Side-chain variants of a nanobody against an Enterobacteriaceae cytoplasmic protein

The target is a cytoplasmic protein from Enterobacteriaceae.

Target sequence: MMNALELQALRRIFDMTIEECTIYITQDNNSATWQRWEAGDIPISPEIIARLKEMKARRQRRINAIVDKINNRIGNNTMRYFPDLSSFQSIYTEGDFIEWKIYQSVAAELFAHDLERLC

Starting nanobody, numbered sequentially along its chain: EVKLVESGGGLVQPGGSLRLSCAASGFTGSIDDMGWYRQTPGKQRDLVADIIIEGYKFYGDSVKGRFTISRDNTKNTVYLQMNSLKPEDTAVYYCAANPAFEWGSYYWGQGTQVTVSS

Predicted structure:
């Protein structure tokens, strides 16, 4: 399903600390359990694997939607990059912490592929 | 229930203009993409224009410089100003919208016919 190294990689893709993951993903504030998952000491909860896979899926859908239209862009290929949640919410008013992190990872990915500049 | 209601289609002579409107209702959160696609019989739907909530615009190559997309986020309404219309612009025009955060399948309007003929 998902191993300890894949969990570590995915957390870094979303730019989240272990503490943030326990606040926003597990919602149990249990950093010790998350640390054991990443160490490979215990198997990752199937419920948490499912939530992480959904976050990955949302990320990929947005990347695909932008890539499908990138050659039709008028002007500079730029995408907003939001340094904090409140700046994200000034545009995406119902956006939460997880949605902000998914958005940020999409923007970073498109920049890394030279498809978007950030602003 | 999500609904996209299109208006403004019709018959026009070459060189003429039309303005399409699409009002979206029933979305529970922000709408990221709003736009227009068109389809002729036997062909795939082609992008005409799209605008995302941040204001960035996308246009199909054949309509650049002639069509202008805009949106009014307070009314969740997207507009397409179509100038210098040509017979090859004849198609069914579909409004499309993609809600933010899920970024799943687009929602589609029922389509409005645009016919450019002398």
């Amino acid at each position: 399903m998902m191993n300890a190294l894949e969990l570590q990689a995915l957390r870094r893709i979303f730019d989240m600390t272990i503490e943030e993951c326990t606040i926003y993903i597990t919602q149990d504030n249990n950093s010790a359990t998350w640390q054991r998952w990443e160490a490979g000491d215990i198997p990752i909860s199937p419920e948490i694997i499912a939530r992480l896979k959904e976050m990955k899926a949302r990320r990929q859908r947005r990347i695909n939607a932008i890539v499908d239209k990138i050659n039709n862009r008028i002007g500079n290929n730029t995408m907003r990059y939001f340094p904090d949640l409140s700046s994200f919410q000034s545009i995406y008013t119902e956006g939460d912490f997880i949605e902000w992190k998914i958005y940020q990872s999409v923007a970073a990915e498109l920049f890394a592929h030279d498809l978007e500049r950030l602003c | 229930e999500v609904k996209l209601v299109e208006s403004g289609g019709g018959l026009v002579q070459p060189g003429g203009s039309l303005r399409l409107s699409c009002a979206a209702s029933g979305f529970t959160g922000s709408i990221d993409d709003m736009g227009w696609y068109r389809q002729t019989p036997g062909k795939q739907r082609d992008l005409v224009a799209d605008i995302i909530i941040e204001g960035y615009k996308f246009y199909g190559d054949s309509v650049k410089g002639r069509f202008t997309i805009s949106r009014d986020n307070t009314k969740n309404t997207v507009y397409l100003q179509m100038n210098s219309l040509k017979p090859e612009d004849t198609a069914v025009y579909y409004c499309a919208a993609n809600p933010a955060f899920e970024w799943g399948s687009y929602y589609w309007g029922q389509g409005t016919q645009v016919t450019v003929s002398s």

All structures and effects reported here come from computational prediction of the interface, and none is measured.

(1) S30V, in CDR1, is expected to enhance affinity over the starting design. The serine hydrogen-bonds to target E94, whereas valine lies against Y92 and T93 of the same target loop. Binder E54 also gains a hydrogen bond to the backbone of target R80. Nonpolar packing on this loop appears to be worth more than the polar contact it replaces, and the change is kept.

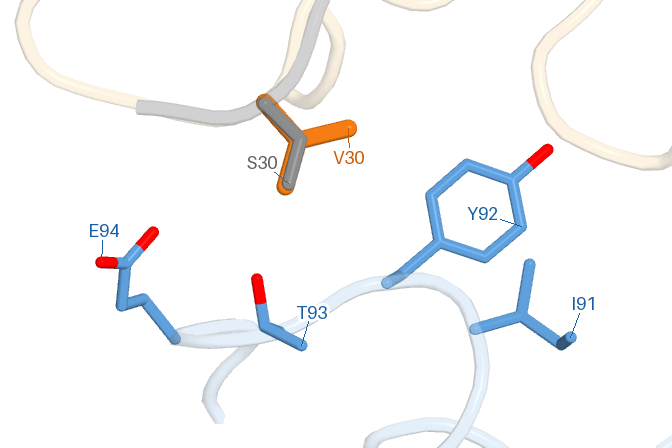
S30V beside target I91, Y92, T93 and E94, with the old side chain in gray, the new one in orange and target residues in blue. Here and below, any dashes link polar atoms that lie close in one sampled model; the discussion ignores those that don't recur across predictions.

(2) F58T, in CDR2, comes out far behind the best design so far in the prediction. The phenylalanine rests against target K69, N72 and R73, and with threonine the binder cannot be placed reliably. A small polar residue probably cannot cover the aliphatic stretches of lysine and arginine as the ring does.

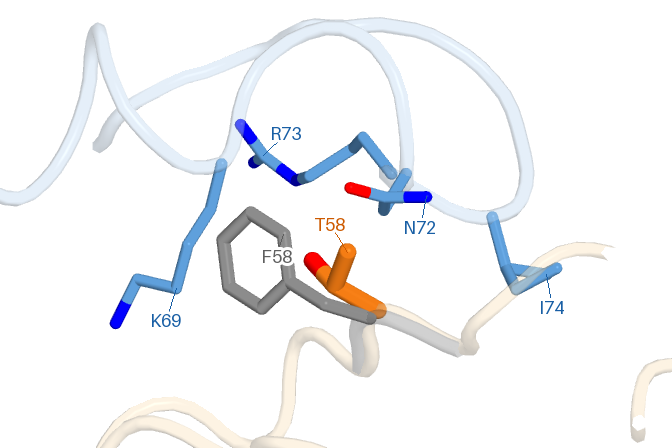
F58T overlaid on the earlier design's pose, with target K69, N72, R73 and I74.

(3) Y59I, in CDR2, is strongly favored by the calculation. Like tyrosine, isoleucine hydrogen-bonds through its backbone to target N72 and contacts target I74. Nearby, binder K57 gains packing against I74 while binder K64 loses it, and binder D61 forms a hydrogen bond to N72. Binder D32 also settles against target R62. The interface may be better seated overall, but the unchanged contacts of residue 59 do not explain so large a gain. S30V+Y59I becomes the best design so far.

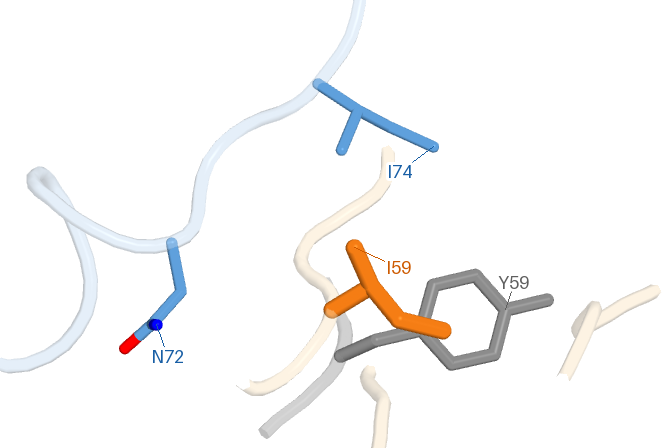
Y59I next to target N72 and I74.

(4) W103Q, in CDR3, is expected to reduce affinity sharply. Tryptophan packs against target R62 and I102, with a backbone hydrogen bond to R61, while glutamine only grazes target A65. The binder shifts, bringing its framework residues Y37 and Q44 to the target's R73–G75 segment and costing its V30 and D32 some packing. The large indole seems to help fix the binder's orientation.

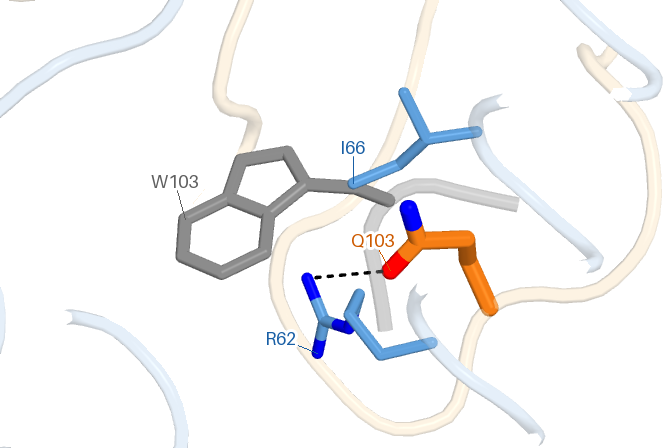
W103Q near target R62 and I66, with the previous binder overlaid on the new pose.

(5) F58L is strongly disfavored by the calculation. The ring that covers target K69, N72 and R73 is removed, and the model finds no dependable binding mode. Because leucine is nonpolar and fairly large, hydrophobicity alone appears insufficient at this CDR2 position.

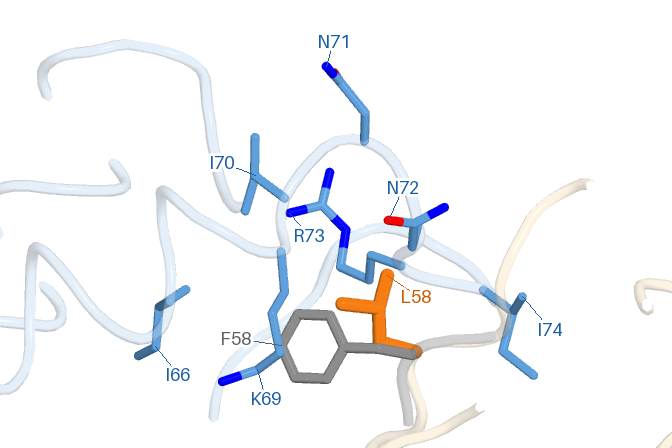
F58L superposed on the earlier design's pose, with target I66 and K69 through I74.

(6) I53N, in CDR2, comes out far behind in the prediction. Isoleucine packs against target I91 and Y92. Asparagine stays against Y92 but exchanges the I91 packing for a hydrogen bond to that residue's backbone. Packing is also lost between binder V30 and target T93, and between binder D32 and target R62. The new bond probably does not repay the cost of placing an amide on a hydrophobic patch.

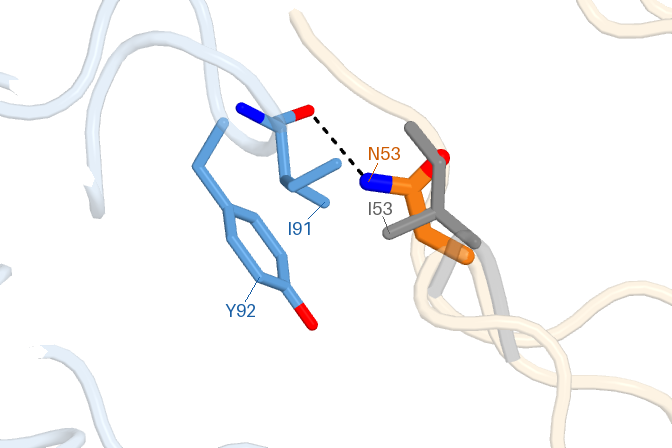
I53N beside target I91 and Y92.

(7) F58I is expected to reduce affinity greatly. The phenylalanine's contacts with target K69, N72 and R73 give way to a complex too uncertain to interpret. Isoleucine thus fares like leucine, suggesting that a branched aliphatic group cannot substitute for the flat ring.

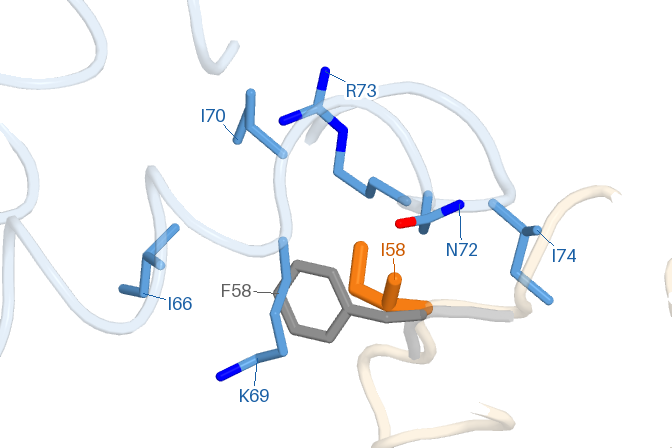
F58I placed on the earlier design's pose, among target I66, K69, I70, N72, R73 and I74.

(8) D33L, in CDR1, is heavily disfavored by the calculation. The aspartate forms salt bridges with target R62 and K69, on one face of a helix, and the leucine variant has no well-defined placement. Leucine cannot offset these positive charges, which likely makes them costly to bury.

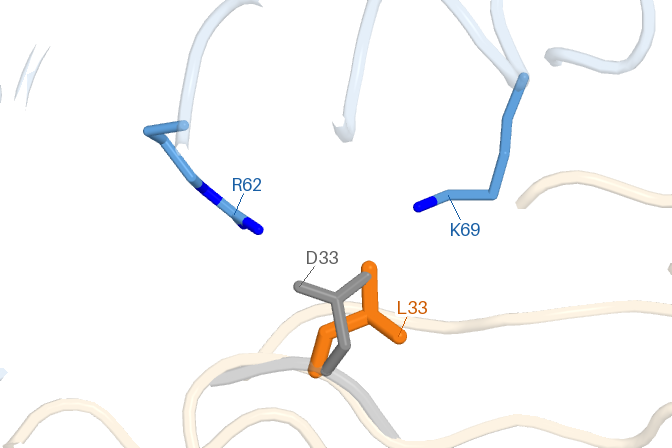
D33L overlaid on the earlier design's pose, with target R62 and K69.

(9) F58Y comes out far behind in the prediction. Although tyrosine retains the ring that meets target K69, N72 and R73, the binder's position becomes uncertain. Aromatic character is therefore not enough either. The added hydroxyl may lack room or a hydrogen-bond partner, though no reliable contacts are available to confirm this.

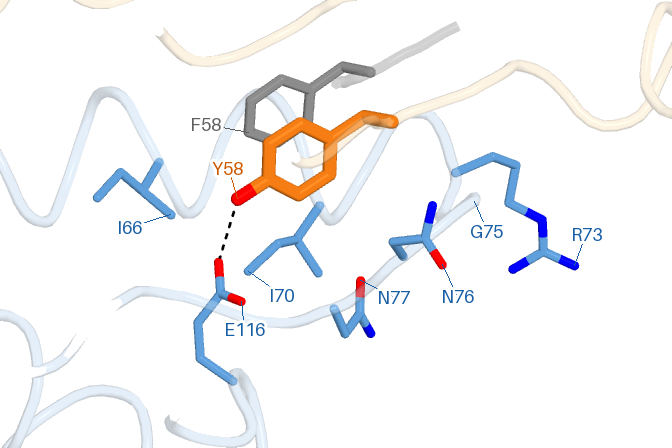
F58Y with target I66, I70, R73, G75, N76, N77 and E116.

(10) E54N, in CDR2, leaves predicted affinity about the same. Asparagine preserves the packing against target R80 and the hydrogen bond to target Y103, but not the bond to the R80 backbone. A salt bridge between binder E102 and target R61 also disappears. A negative charge at binder position 54 seems dispensable, but the change brings no advantage and is not kept.

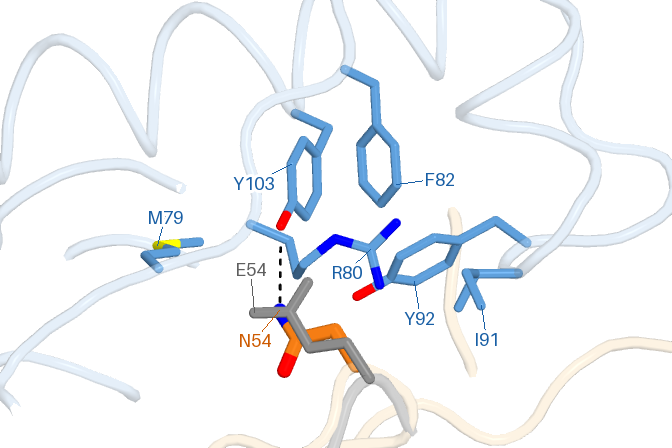
Binder change E54N among target M79, R80, F82, I91, Y92 and Y103.

(11) F101V, in CDR3, is expected to reduce affinity by a wide margin. Phenylalanine sits among target F88, Y92, E94, G95 and E99, with a backbone hydrogen bond to R58, whereas valine makes no lasting contact. Binder W103 picks up target Y103, but binder D32, D50 and E54 all lose interactions. Valine is probably too short to fill this pocket, and the loss seems to spread across the interface.

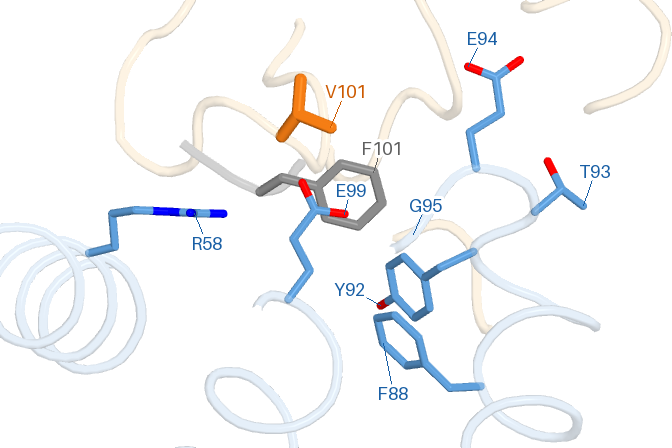
F101V with target R58, F88, Y92 through G95, and E99.

(12) T28L, in CDR1, comes out about level in the prediction. Threonine and leucine alike only brush target E94, so added hydrophobic bulk has little to act on. Binder D32 loses its packing against target R62, and binder D61 its hydrogen bond to target N72, at no evident cost. Threonine is retained.

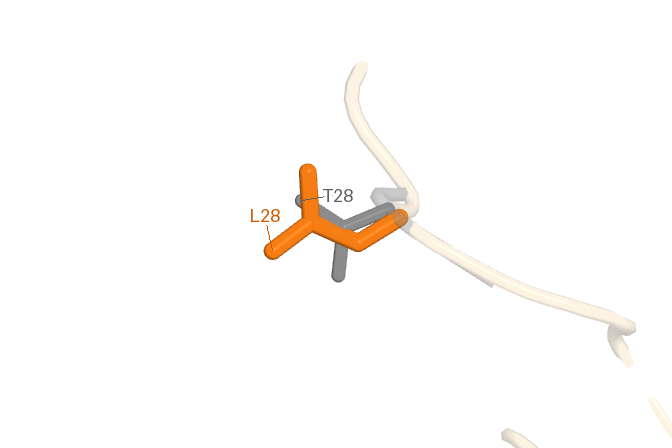
T28L, with no target residue near enough to be drawn.

(13) D32Y, in CDR1, is strongly disfavored by the calculation. Aspartate forms a salt bridge with target R62 and a hydrogen bond to target Y92 while packing against both. Tyrosine keeps only the R62 packing, and binder V30, I53 and E54 lose interactions with target T93, I91 and R80, respectively. The missing charge and the extra bulk may both contribute.

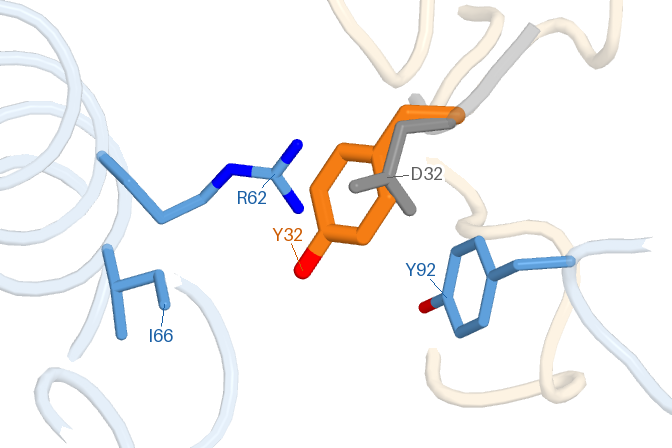
D32Y beside target R62, I66 and Y92.

(14) I59S is essentially neutral in the calculation. Serine maintains the backbone hydrogen bonding to target N72 and the contact with target I74, although binder D61 loses its bond to N72. This CDR2 position appears to work mainly through its backbone, so the gain from Y59I may owe more to removing tyrosine than to adding isoleucine. The best design so far keeps I59.

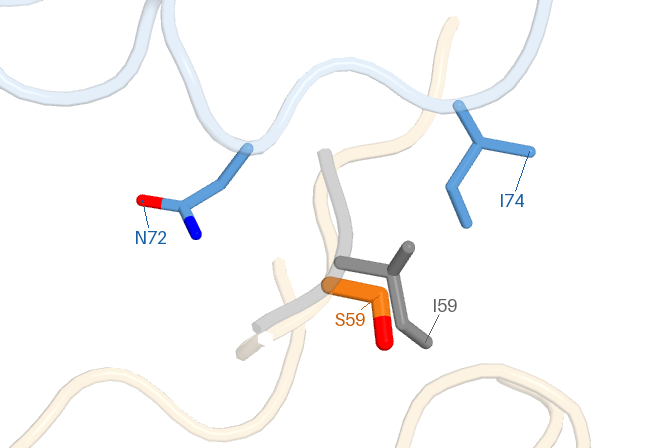
I59S next to target N72 and I74.

(15) N98H, in CDR3, comes out far behind in the prediction. The asparagine makes only marginal contact with target R62, yet the histidine variant cannot be docked with confidence. Direct contacts do not account for this. The larger ring might crowd its neighbors or alter the shape of the loop that carries binder F101 and W103.

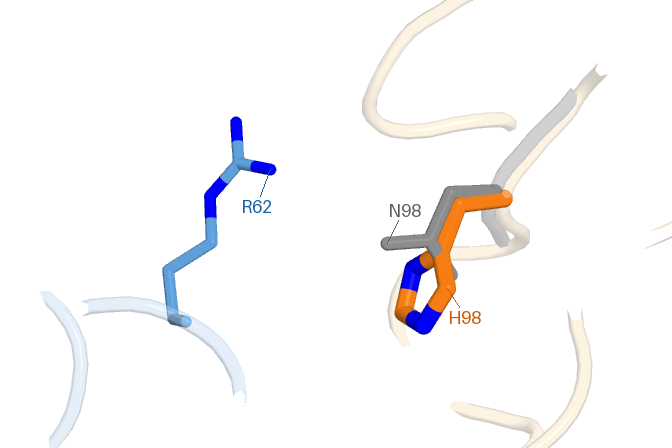
N98H superposed on the earlier design's pose, with target R62.

(16) Y56G, in CDR2, is expected to enhance affinity. Tyrosine hydrogen-bonds to target R73 and E116 and packs against them and M79, while glycine scarcely reaches R73. Hydrogen bonds from binder E54, D61 and F101 to target Y103, N72 and R58, respectively, also disappear. These losses do not explain the gain, which might reflect relief of crowding or greater backbone freedom. The change is carried forward.

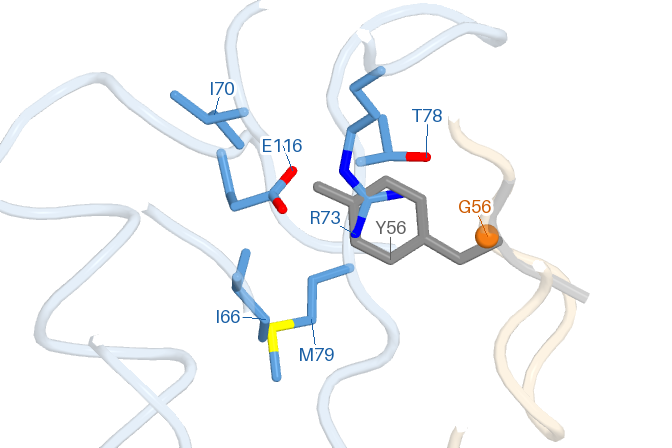
Y56G among target I66, I70, R73, T78, M79 and E116.

(17) F101M is heavily disfavored by the calculation. Methionine reaches target Y92 and E99 and restores the backbone hydrogen bond to R58, but gives up the ring's contacts with F88, E94 and G95. Binder E54 regains its bond to target Y103, while binder V30 leaves target T93. Binder E102 escapes the like charge of target E54 but loses a salt bridge with target R58. Taken with F101V, this suggests that the pocket needs the breadth of a ring as well as its reach.

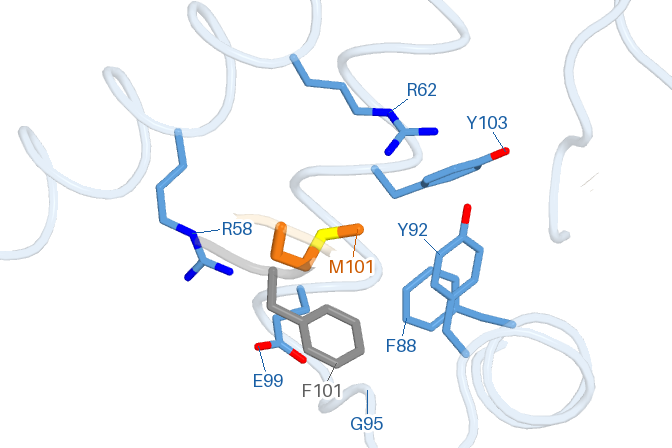
F101M with target R58, R62, F88, Y92, G95, E99 and Y103.

The best design overall is S30V+Y56G+Y59I, which has a confidently modelled interface and comes out far ahead of the starting nanobody in the prediction.

Final sequence: EVKLVESGGGLVQPGGSLRLSCAASGFTGVIDDMGWYRQTPGKQRDLVADIIIEGGKFIGDSVKGRFTISRDNTKNTVYLQMNSLKPEDTAVYYCAANPAFEWGSYYWGQGTQVTVSS

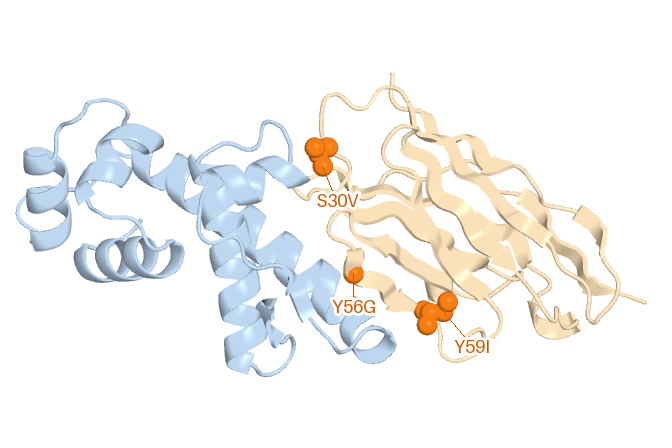
The whole final complex, with the target in pale blue, the binder in pale orange and the changes S30V+Y56G+Y59I as orange spheres.

For this target, the predictions favor a binder that combines acidic residues with closely fitted aromatic ones. Binder D32 and D33 meet the basic helix face, D32 at target R62 and D33 at R62 and K69. Phenylalanine is preferred at binder position 58, against target K69, N72 and R73, and at position 101, in the pocket lined by target F88, Y92, E94, G95 and E99. Tryptophan at position 103 covers target R62 and I102. Along the target's I91–T93 stretch, branched nonpolar residues, valine at binder position 30 and isoleucine at 53, are favored over the polar alternatives tested.

Elsewhere in the binder, the calculation prefers less bulk. Glycine is favored over tyrosine at position 56, and position 59, which pairs with the target backbone at N72, accepts isoleucine or serine about equally. Positions 28 and 54 tolerate the changes tried. The predictions argue against replacing D32 or D33 with larger uncharged residues, putting an amide at position 53, introducing histidine at 98, or exchanging the rings at 58, 101 and 103, where even the added hydroxyl of F58Y is strongly disfavored.